# Swaps in an antibody Fv against an Inh/omp19 family protein

The target was a protease inhibitor Inh/omp19 family protein from the Rhizobium/Agrobacterium group.

Target sequence: ASAPTTTAPMPGAEPGAMAANALDITKESMVGSWRVNGSCDMFLTLTNLGSGSRGGTRGCVGELTAMGSWEVAGKQVLLKDRSGNQLGSVYKTADNRFQGQTSTGQSISLSR

Starting Fv, with heavy (HC) and light (LC) chains each numbered sequentially: VH: EVQLQQSGTVLARPGTSVKMSCKASGYTFTDHPIHWVKQRPGQGLEWIGSIKPKNGETNYKQKFKGKAKLTAVTSASTAYMEVNSLTNEDSAVYYCTRLAKYSDDSYWGQGTLVTVSA VL: DIQMTQTTSSLSASLGDRVTIGCRASQDIRYGVNWYQQKPDGAVRLLIYYAQFLASGVPSRFSGSGSGTHFSLTISNLEQEDIGTYFCHQLRNNRATFGSGTKLEIK

Modelled complex:
Amino acid sequence: ASAPTTTAPMPGAEPGAMAANALDITKESMVGSWRVNGSCDMFLTLTNLGSGSRGGTRGCVGELTAMGSWEVAGKQVLLKDRSGNQLGSVYKTADNRFQGQTSTGQSISLSR
Amino acid sequence: EVQLQQSGTVLARPGTSVKMSCKASGYTFTDHPIHWVKQRPGQGLEWIGSIKPKNGETNYKQKFKGKAKLTAVTSASTAYMEVNSLTNEDSAVYYCTRLAKYSDDSYWGQGTLVTVSA
Amino acid sequence: DIQMTQTTSSLSASLGDRVTIGCRASQDIRYGVNWYQQKPDGAVRLLIYYAQFLASGVPSRFSGSGSGTHFSLTISNLEQEDIGTYFCHQLRNNRATFGSGTKLEIK
Repeated sequence: ASAPTTTAPMPGAEPGAMAANALDITKESMVGSWRVNGSCDMFLTLTNLGSGSRGGTRGCVGELTAMGSWEVAGKQVLLKDRSGNQLGSVYKTADNRFQGQTSTGQSISLSR
Repeated sequence: EVQLQQSGTVLARPGTSVKMSCKASGYTFTDHPIHWVKQRPGQGLEWIGSIKPKNGETNYKQKFKGKAKLTAVTSASTAYMEVNSLTNEDSAVYYCTRLAKYSDDSYWGQGTLVTVSA
Repeated sequence: DIQMTQTTSSLSASLGDRVTIGCRASQDIRYGVNWYQQKPDGAVRLLIYYAQFLASGVPSRFSGSGSGTHFSLTISNLEQEDIGTYFCHQLRNNRATFGSGTKLEIK
């Protein structure tokens, strides 16, 4: 019985969801533009979609090109496509600093 | 549906004051600031100031400090603007509005026409 | 406060034309520009928020672009209902500024 620990993440899991020391997030603090991996931009708005709040990226490559919605869930920001399929997640590491991964393990770093 | 209903046309004499109202419905009044905008005939939109109904916090464009006073009565879901020491330059349509920032939920009242004449 | 400048005060264009209306901010606002349309009867509506996002119910022939200090609104395939005055706008710390407006007429 104690072998099945509920805290162990799997590869591709949401590191922010399993980071017990992650900082609190408010939805208001996330709105606006963010620099992604130092190379492209992400936009988080408050427009309500059925899948979450509207967002998008500009100049990004890979899975993040499909990003179209987002949501704060606990201590994570979930990054989703327009239909609500999760593409990745990030957790807060400092003021205006977030870290995480896409569903395939590509690193995500948000700053501004 | 969100609505901002403004009070009716005002005819006023120079040197007097006018107080106009903006009644909000269809949303939680205390969740969103109300902005006020002036438009003189044939001119563009000029921001006057804003009020946060939750705590009464106001911001004014410098030229309107002391000229316009913004208040809100949360129990009535109504914002007010009083413009004092009226002159011909105050003859305008005045709008109350929720202005966009990071979403598309922006709404405008129908405007209150104020005419100042001797 | 941040100044928003629209140097073109009026435009005249034909149905079906593509028009572009410019706006400049006095300091870097990143993507923080919004565009409003005022119809001839005085009614005002949001067209574009945060530089590029189309507001609900606005036709896709409207688009916005730009960042930093230079922004534009483009109307493709101009229609009669597009008559009106177009204002750029910014909002920071509950303080707002409008451009002076660009009046669009259809000939």

All structures and binding outcomes here were computed, and none was measured in an assay.

## 1. HC Tyr102 and HC Asp104

With phenylalanine in place of HC Tyr102 and asparagine in place of HC Asp104, the predicted hold was much weaker than for the template (the best design so far, initially the starting Fv). In CDR-H3, Tyr102 had rested against target Val31 and Gly32 and paired backbones with Leu46, while the Asp104 backbone hydrogen-bonded to target Thr47. The mutant, lacking a hydroxyl and a negative charge, could not be placed reliably.

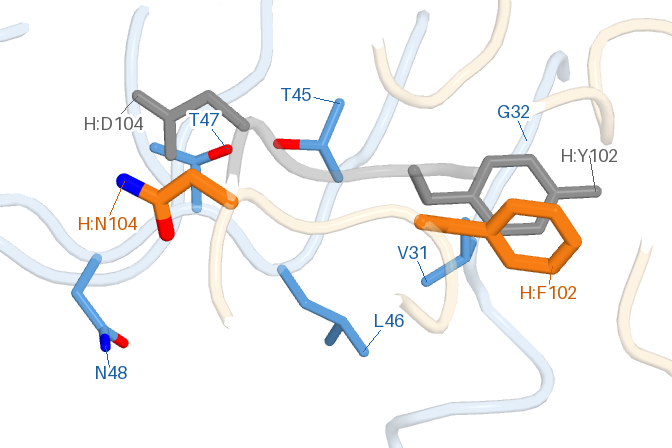
HC Tyr102Phe and Asp104Asn near target Val31, Gly32, Leu46 and Thr47, with old side chains gray, new ones orange and target residues blue. Dashes in these pictures mark polar contacts in a single prediction; the description keeps to bonds found in a majority of the models.

## 2. HC Tyr102 and HC Asp104

Introducing phenylalanine in place of HC Tyr102 and serine in place of HC Asp104 sharply lowered predicted affinity. The pose was again uncertain. A shorter neutral residue at 104 did not rescue the pair, and the cost of each swap remained unresolved.

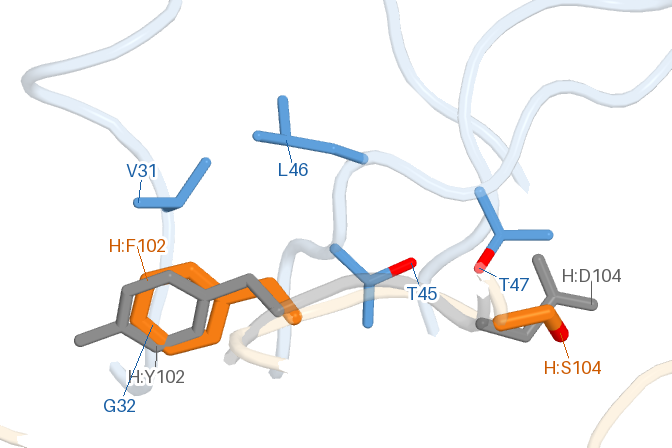
HC Tyr102Phe and Asp104Ser, overlaid on the template's pose, near target Val31, Gly32, Leu46 and Thr47.

## 3. HC Tyr102 and LC Arg30

The swaps were threonine in place of HC Tyr102 and tyrosine in place of LC Arg30, and the modelled hold was far looser. No dependable structure emerged. Threonine offered little surface to cover target Val31 and Gly32, and CDR-L1 lost the arginine that had hydrogen-bonded to target Ser33; either could have mattered.

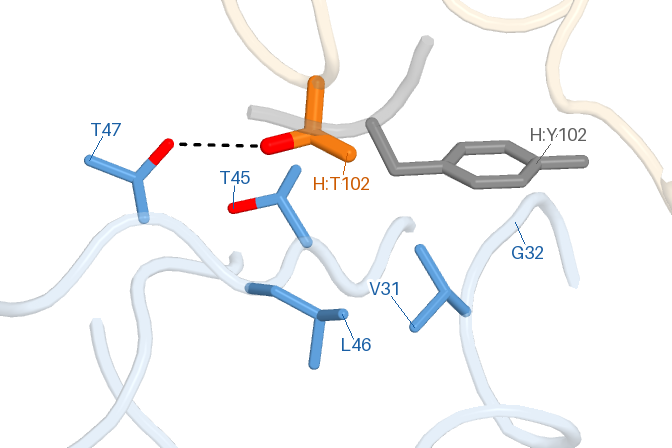
HC Tyr102Thr beside target Val31, Gly32 and Leu46.

## 4. LC Leu54

With lysine in place of LC Leu54, interaction with the target was predicted to be disfavoured. The backbone of this CDR-L2 residue had hydrogen-bonded to target Arg54. The mutant's pose was uncertain, but repulsion between lysine and that arginine was a plausible cause.

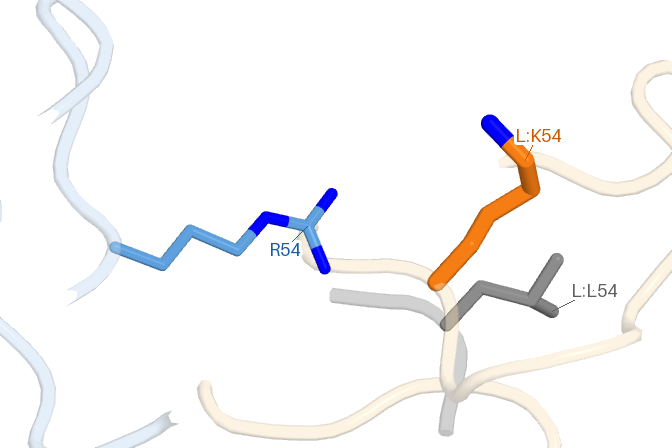
LC Leu54Lys beside target Arg54.

## 5. LC Arg30 and LC Tyr50

Once the binder acquired serine in place of LC Arg30 and phenylalanine in place of LC Tyr50, the computed complex was more stable. Ser30 preserved the hydrogen bond to target Ser33. Phe50, in CDR-L2, still lay against target Gly32, Ser33 and Phe43, but lost the tyrosine's hydrogen bonding to the Ser33 side chain and backbone. The contacts did not explain the gain or assign it to either swap. This mutant became the template.

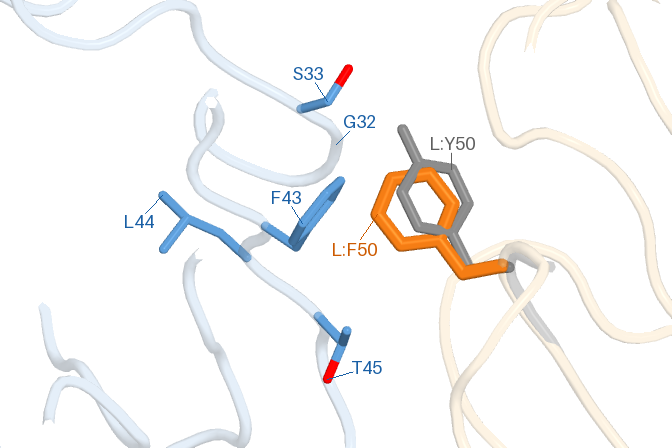
LC Tyr50Phe among target Gly32, Ser33 and Phe43.

## 6. LC Phe53

In the mutant with histidine in place of LC Phe53, the predicted hold was much weaker. The CDR-L2 phenylalanine had nestled against target Phe43, Thr45, Arg54 and Gly55, whereas the mutant found no convincing position. Histidine's smaller, more polar ring probably suited this patch poorly.

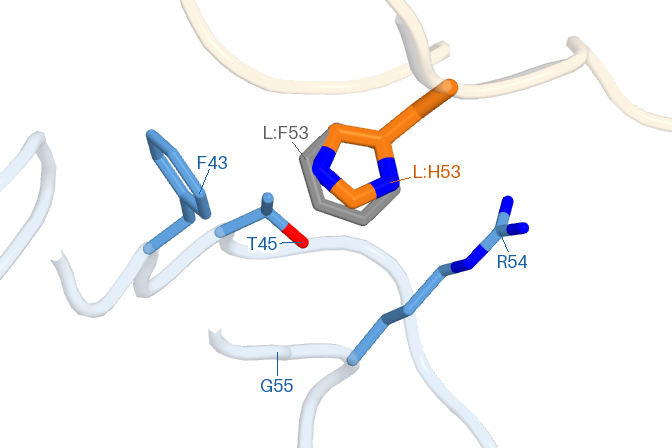
LC Phe53His, overlaid on the template's pose, near target Phe43, Thr45, Arg54 and Gly55.

## 7. LC Leu54

Introducing glutamate in place of LC Leu54 raised predicted affinity. The backbone hydrogen bond to target Arg54 remained, and the new carboxylate formed a salt bridge with the same arginine. Together with the lysine result, this suggested a preference for negative charge here. Glu54 joined Ser30 and Phe50 in the template.

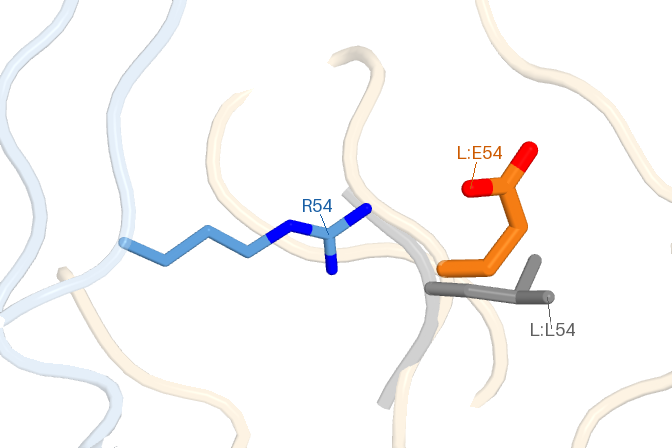
LC Leu54Glu beside target Arg54.

## 8. LC Phe53 and LC Glu54

The swaps were aspartate in place of LC Phe53 and tyrosine in place of LC Glu54, and the modelled hold was far looser. No trustworthy pose resulted. The pair removed both the ring against target Phe43 and the salt-bridge partner of target Arg54, and an acid one position earlier evidently did not compensate.

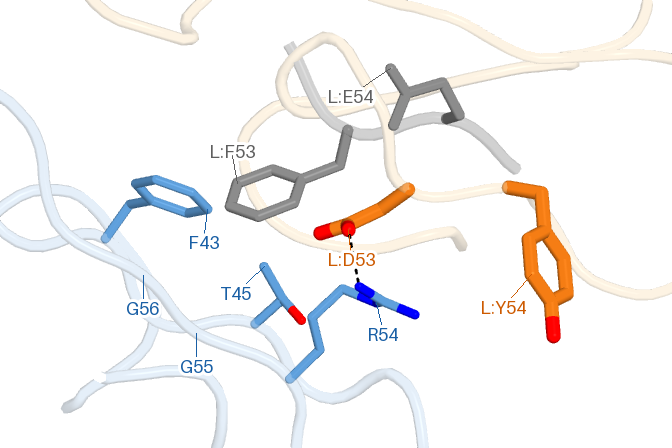
LC Phe53Asp and Glu54Tyr near target Phe43, Thr45, Arg54 and Gly55.

## 9. LC Tyr31

With methionine in place of LC Tyr31, the interaction was predicted to be strongly disfavoured. The CDR-L1 tyrosine had leaned on target Ser33 and Phe43 and hydrogen-bonded to Asp41. The mutant's placement was unreliable, perhaps because flexible methionine supplied neither a flat ring nor a hydrogen-bond donor.

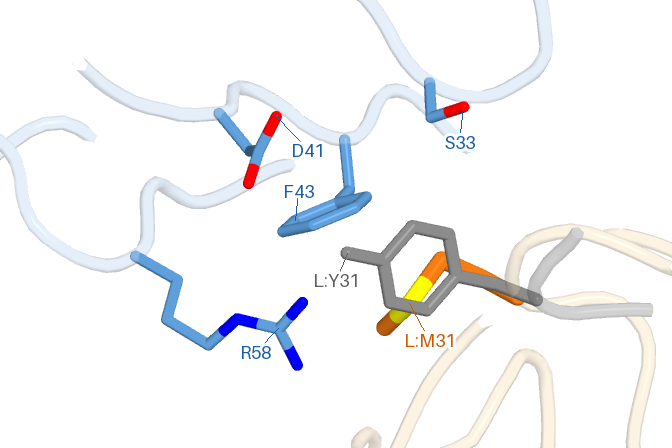
LC Tyr31Met near target Ser33, Asp41, Phe43 and Arg58.

## 10. LC Phe50

With isoleucine in place of LC Phe50, the computed complex was less stable. Isoleucine still touched target Gly32 and reached Thr45, but left Ser33 and Phe43. Other contacts shifted too: HC Tyr102 traded target Gly32 for Glu28 and Leu46, HC Ser103 moved from target Leu46 to Thr47, and LC Tyr31 no longer rested on target Ser33. A branched side chain apparently seated the Fv less well than a flat ring.

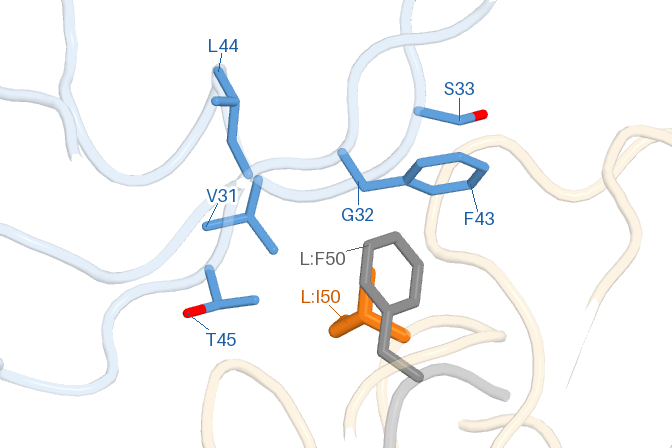
LC Phe50Ile near target Gly32, Ser33, Phe43 and Thr45.

## 11. LC Phe50

In the mutant with tryptophan in place of LC Phe50, the predicted hold was much weaker. The indole kept contact with target Gly32 and Phe43 but not Ser33. Being aromatic was not enough, and the larger ring system may have fitted the space poorly.

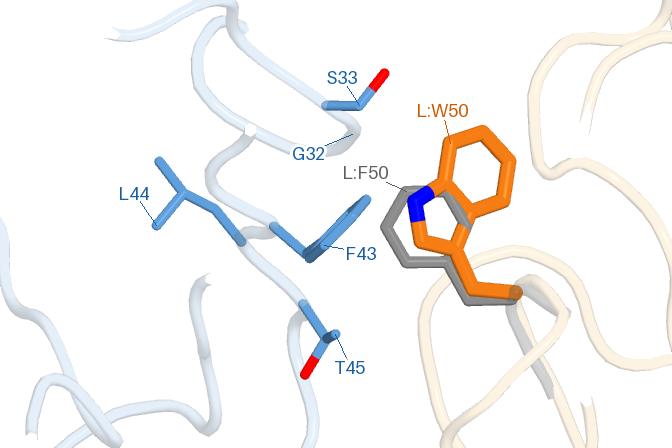
LC Phe50Trp near target Gly32, Ser33 and Phe43.

## 12. LC Tyr31 and LC Glu54

Introducing glutamine in place of LC Tyr31 and glycine in place of LC Glu54 greatly lowered predicted affinity. The binding geometry was left in doubt. Glutamine could in principle donate a hydrogen bond to target Asp41 but had no ring for Phe43, and glycine could form no salt bridge with target Arg54.

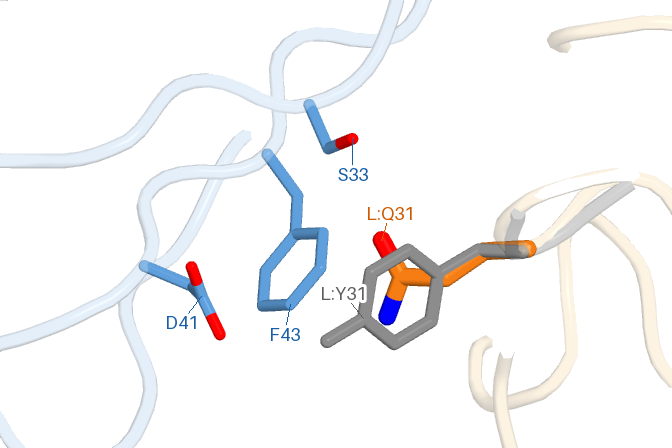
LC Tyr31Gln, overlaid on the template's pose, near target Ser33, Asp41 and Phe43.

## 13. HC Tyr102 and LC Phe50

The swaps were tryptophan in place of HC Tyr102 and serine in place of LC Phe50, and the modelled hold was far looser. Both original rings had bordered target Gly32. Enlarging one and removing the other may have spoiled the fit there, although the pose was too uncertain to tell.

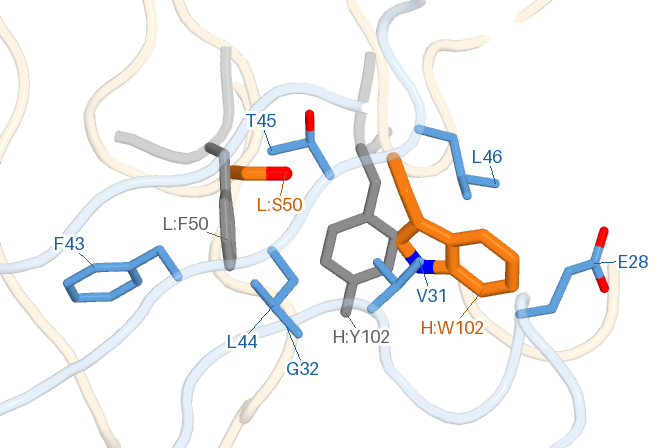
HC Tyr102Trp and LC Phe50Ser near target Val31, Gly32, Phe43 and Leu46.

## 14. HC Asp104

With threonine in place of HC Asp104, the interaction was predicted to be strongly disfavoured. Threonine kept the backbone hydrogen bond to target Thr47 and even added packing against it, so the contacts did not account for the loss. Aspartate's charge or its influence on CDR-H3 shape may have mattered, consistent with the earlier asparagine and serine mutants.

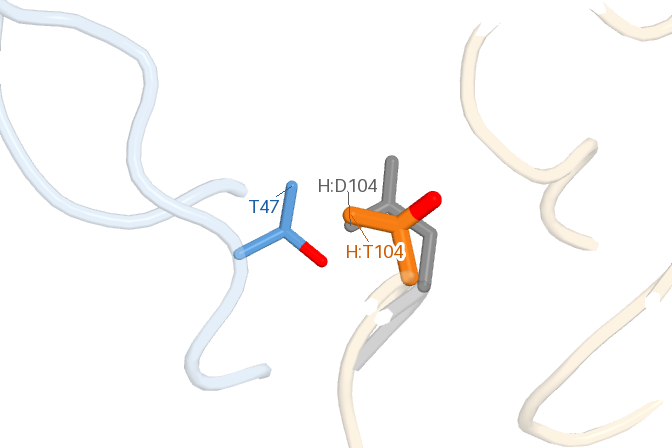
HC Asp104Thr beside target Thr47.

## 15. LC Tyr31 and LC Tyr49

Once the binder acquired arginine in place of LC Tyr31 and serine in place of LC Tyr49, the computed complex was much less stable. Framework residue Tyr49 had covered target Thr45 and hydrogen-bonded to Thr47, a span probably beyond serine's reach. Arginine might have paired with target Asp41, but no credible pose supported this.

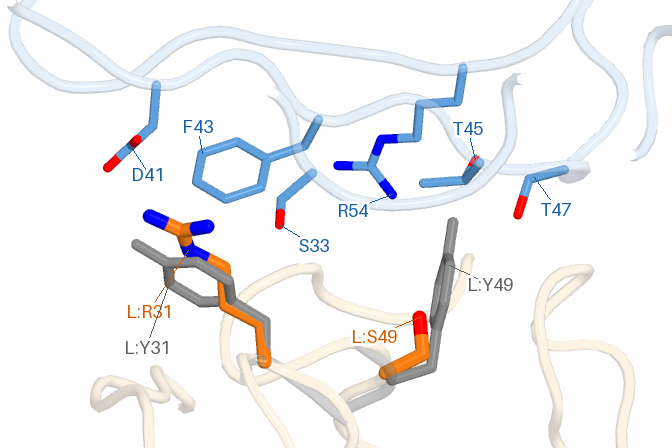
LC Tyr31Arg and Tyr49Ser, overlaid on the template's pose, near target Asp41, Phe43, Thr45 and Thr47.

## 16. HC Tyr102 and LC Tyr31

In the mutant with phenylalanine in place of HC Tyr102 and histidine in place of LC Tyr31, the predicted hold was much weaker. Phe102 reproduced the tyrosine's contacts with target Val31, Gly32 and Leu46. His31 still touched target Phe43 but hydrogen-bonded to Ser33 instead of Asp41. This pointed toward position 31, without clearing the HC swap.

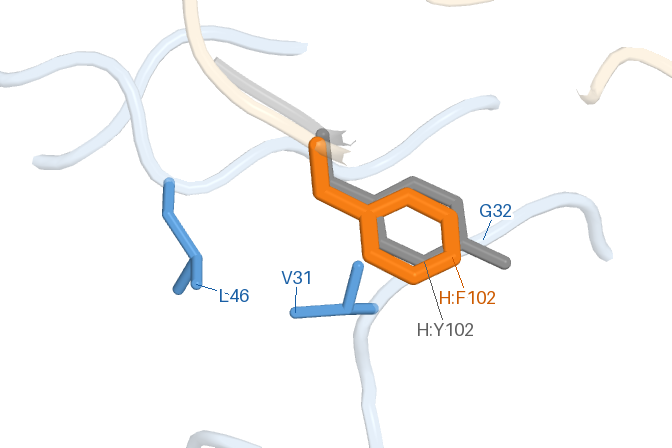
HC Tyr102Phe beside target Val31, Gly32 and Leu46.

## 17. LC Phe50 and LC Glu54

Introducing tyrosine in place of LC Phe50 and leucine in place of LC Glu54, both starting residues, sharply lowered predicted affinity. Tyr50 touched target Gly32 and hydrogen-bonded to the Ser33 backbone, but no longer lay against Ser33 or Phe43. Leu54 kept its backbone bond to target Arg54 without the salt bridge. Both losses probably contributed.

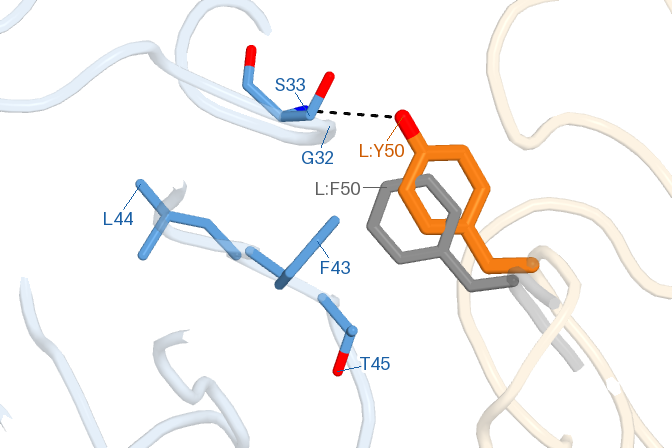
LC Phe50Tyr near target Gly32, Ser33 and Phe43.

## 18. LC Gln52

The swap was phenylalanine in place of LC Gln52, and the modelled hold was tighter. This CDR-L2 glutamine had touched target Phe43 and hydrogen-bonded to Arg58. Phenylalanine gave up that bond and lay against both residues. Aromatic contact with Phe43, possibly with a cation–π interaction at Arg58, seemed to outweigh the loss. The swap was kept.

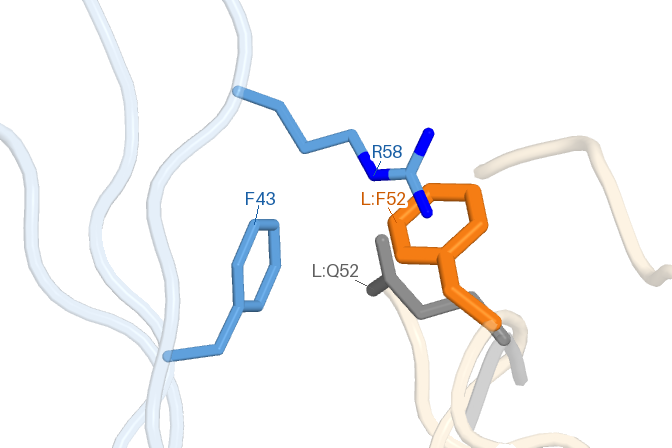
LC Gln52Phe beside target Phe43 and Arg58.

## Final design

The best design carried LC Ser30, Phe50, Phe52 and Glu54, with the HC unchanged. It was predicted to bind far better than the starting Fv, with a confidently modelled interface.

Final sequence: VH: EVQLQQSGTVLARPGTSVKMSCKASGYTFTDHPIHWVKQRPGQGLEWIGSIKPKNGETNYKQKFKGKAKLTAVTSASTAYMEVNSLTNEDSAVYYCTRLAKYSDDSYWGQGTLVTVSA VL: DIQMTQTTSSLSASLGDRVTIGCRASQDISYGVNWYQQKPDGAVRLLIYFAFFEASGVPSRFSGSGSGTHFSLTISNLEQEDIGTYFCHQLRNNRATFGSGTKLEIK

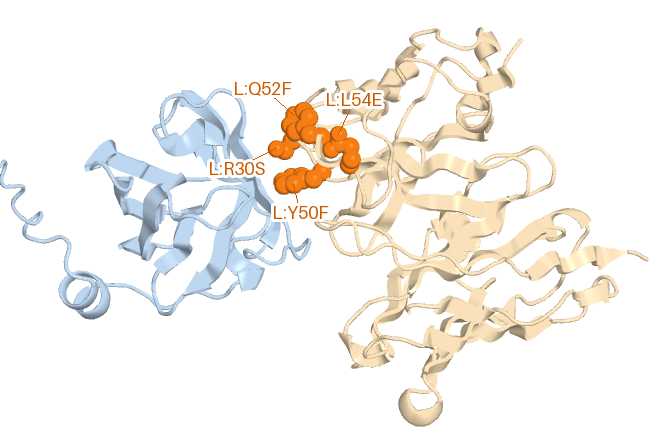
The final complex, with the target pale blue, the binder pale orange and side chains that differ from the start as orange spheres.

## What the target wanted

The predictions favoured aromatic rings around target Phe43: phenylalanine at LC 50, 52 and 53, and tyrosine at LC 31, which also hydrogen-bonded to target Asp41. They favoured glutamate at LC 54, opposite target Arg54. LC Ser30 arrived with Phe50 and made no contact in the final model, so its own value was unclear.

Along target Thr45 to Thr47, the favoured designs retained LC Tyr49 and the CDR-H3 run of HC Tyr102, Ser103 and Asp104, with Tyr102 also covering target Val31 and Gly32. Evidence for the individual side chains was firmest at Asp104, since Tyr49 and Tyr102 were changed only in paired swaps and Ser103 was never changed.

The predictions argued against positive charge at LC 54, branched or oversized residues at LC 50, a polar residue at LC 53, and giving up LC Tyr31 or HC Asp104. Around target Phe43, a well-fitting ring appeared to count for more than keeping every hydrogen bond.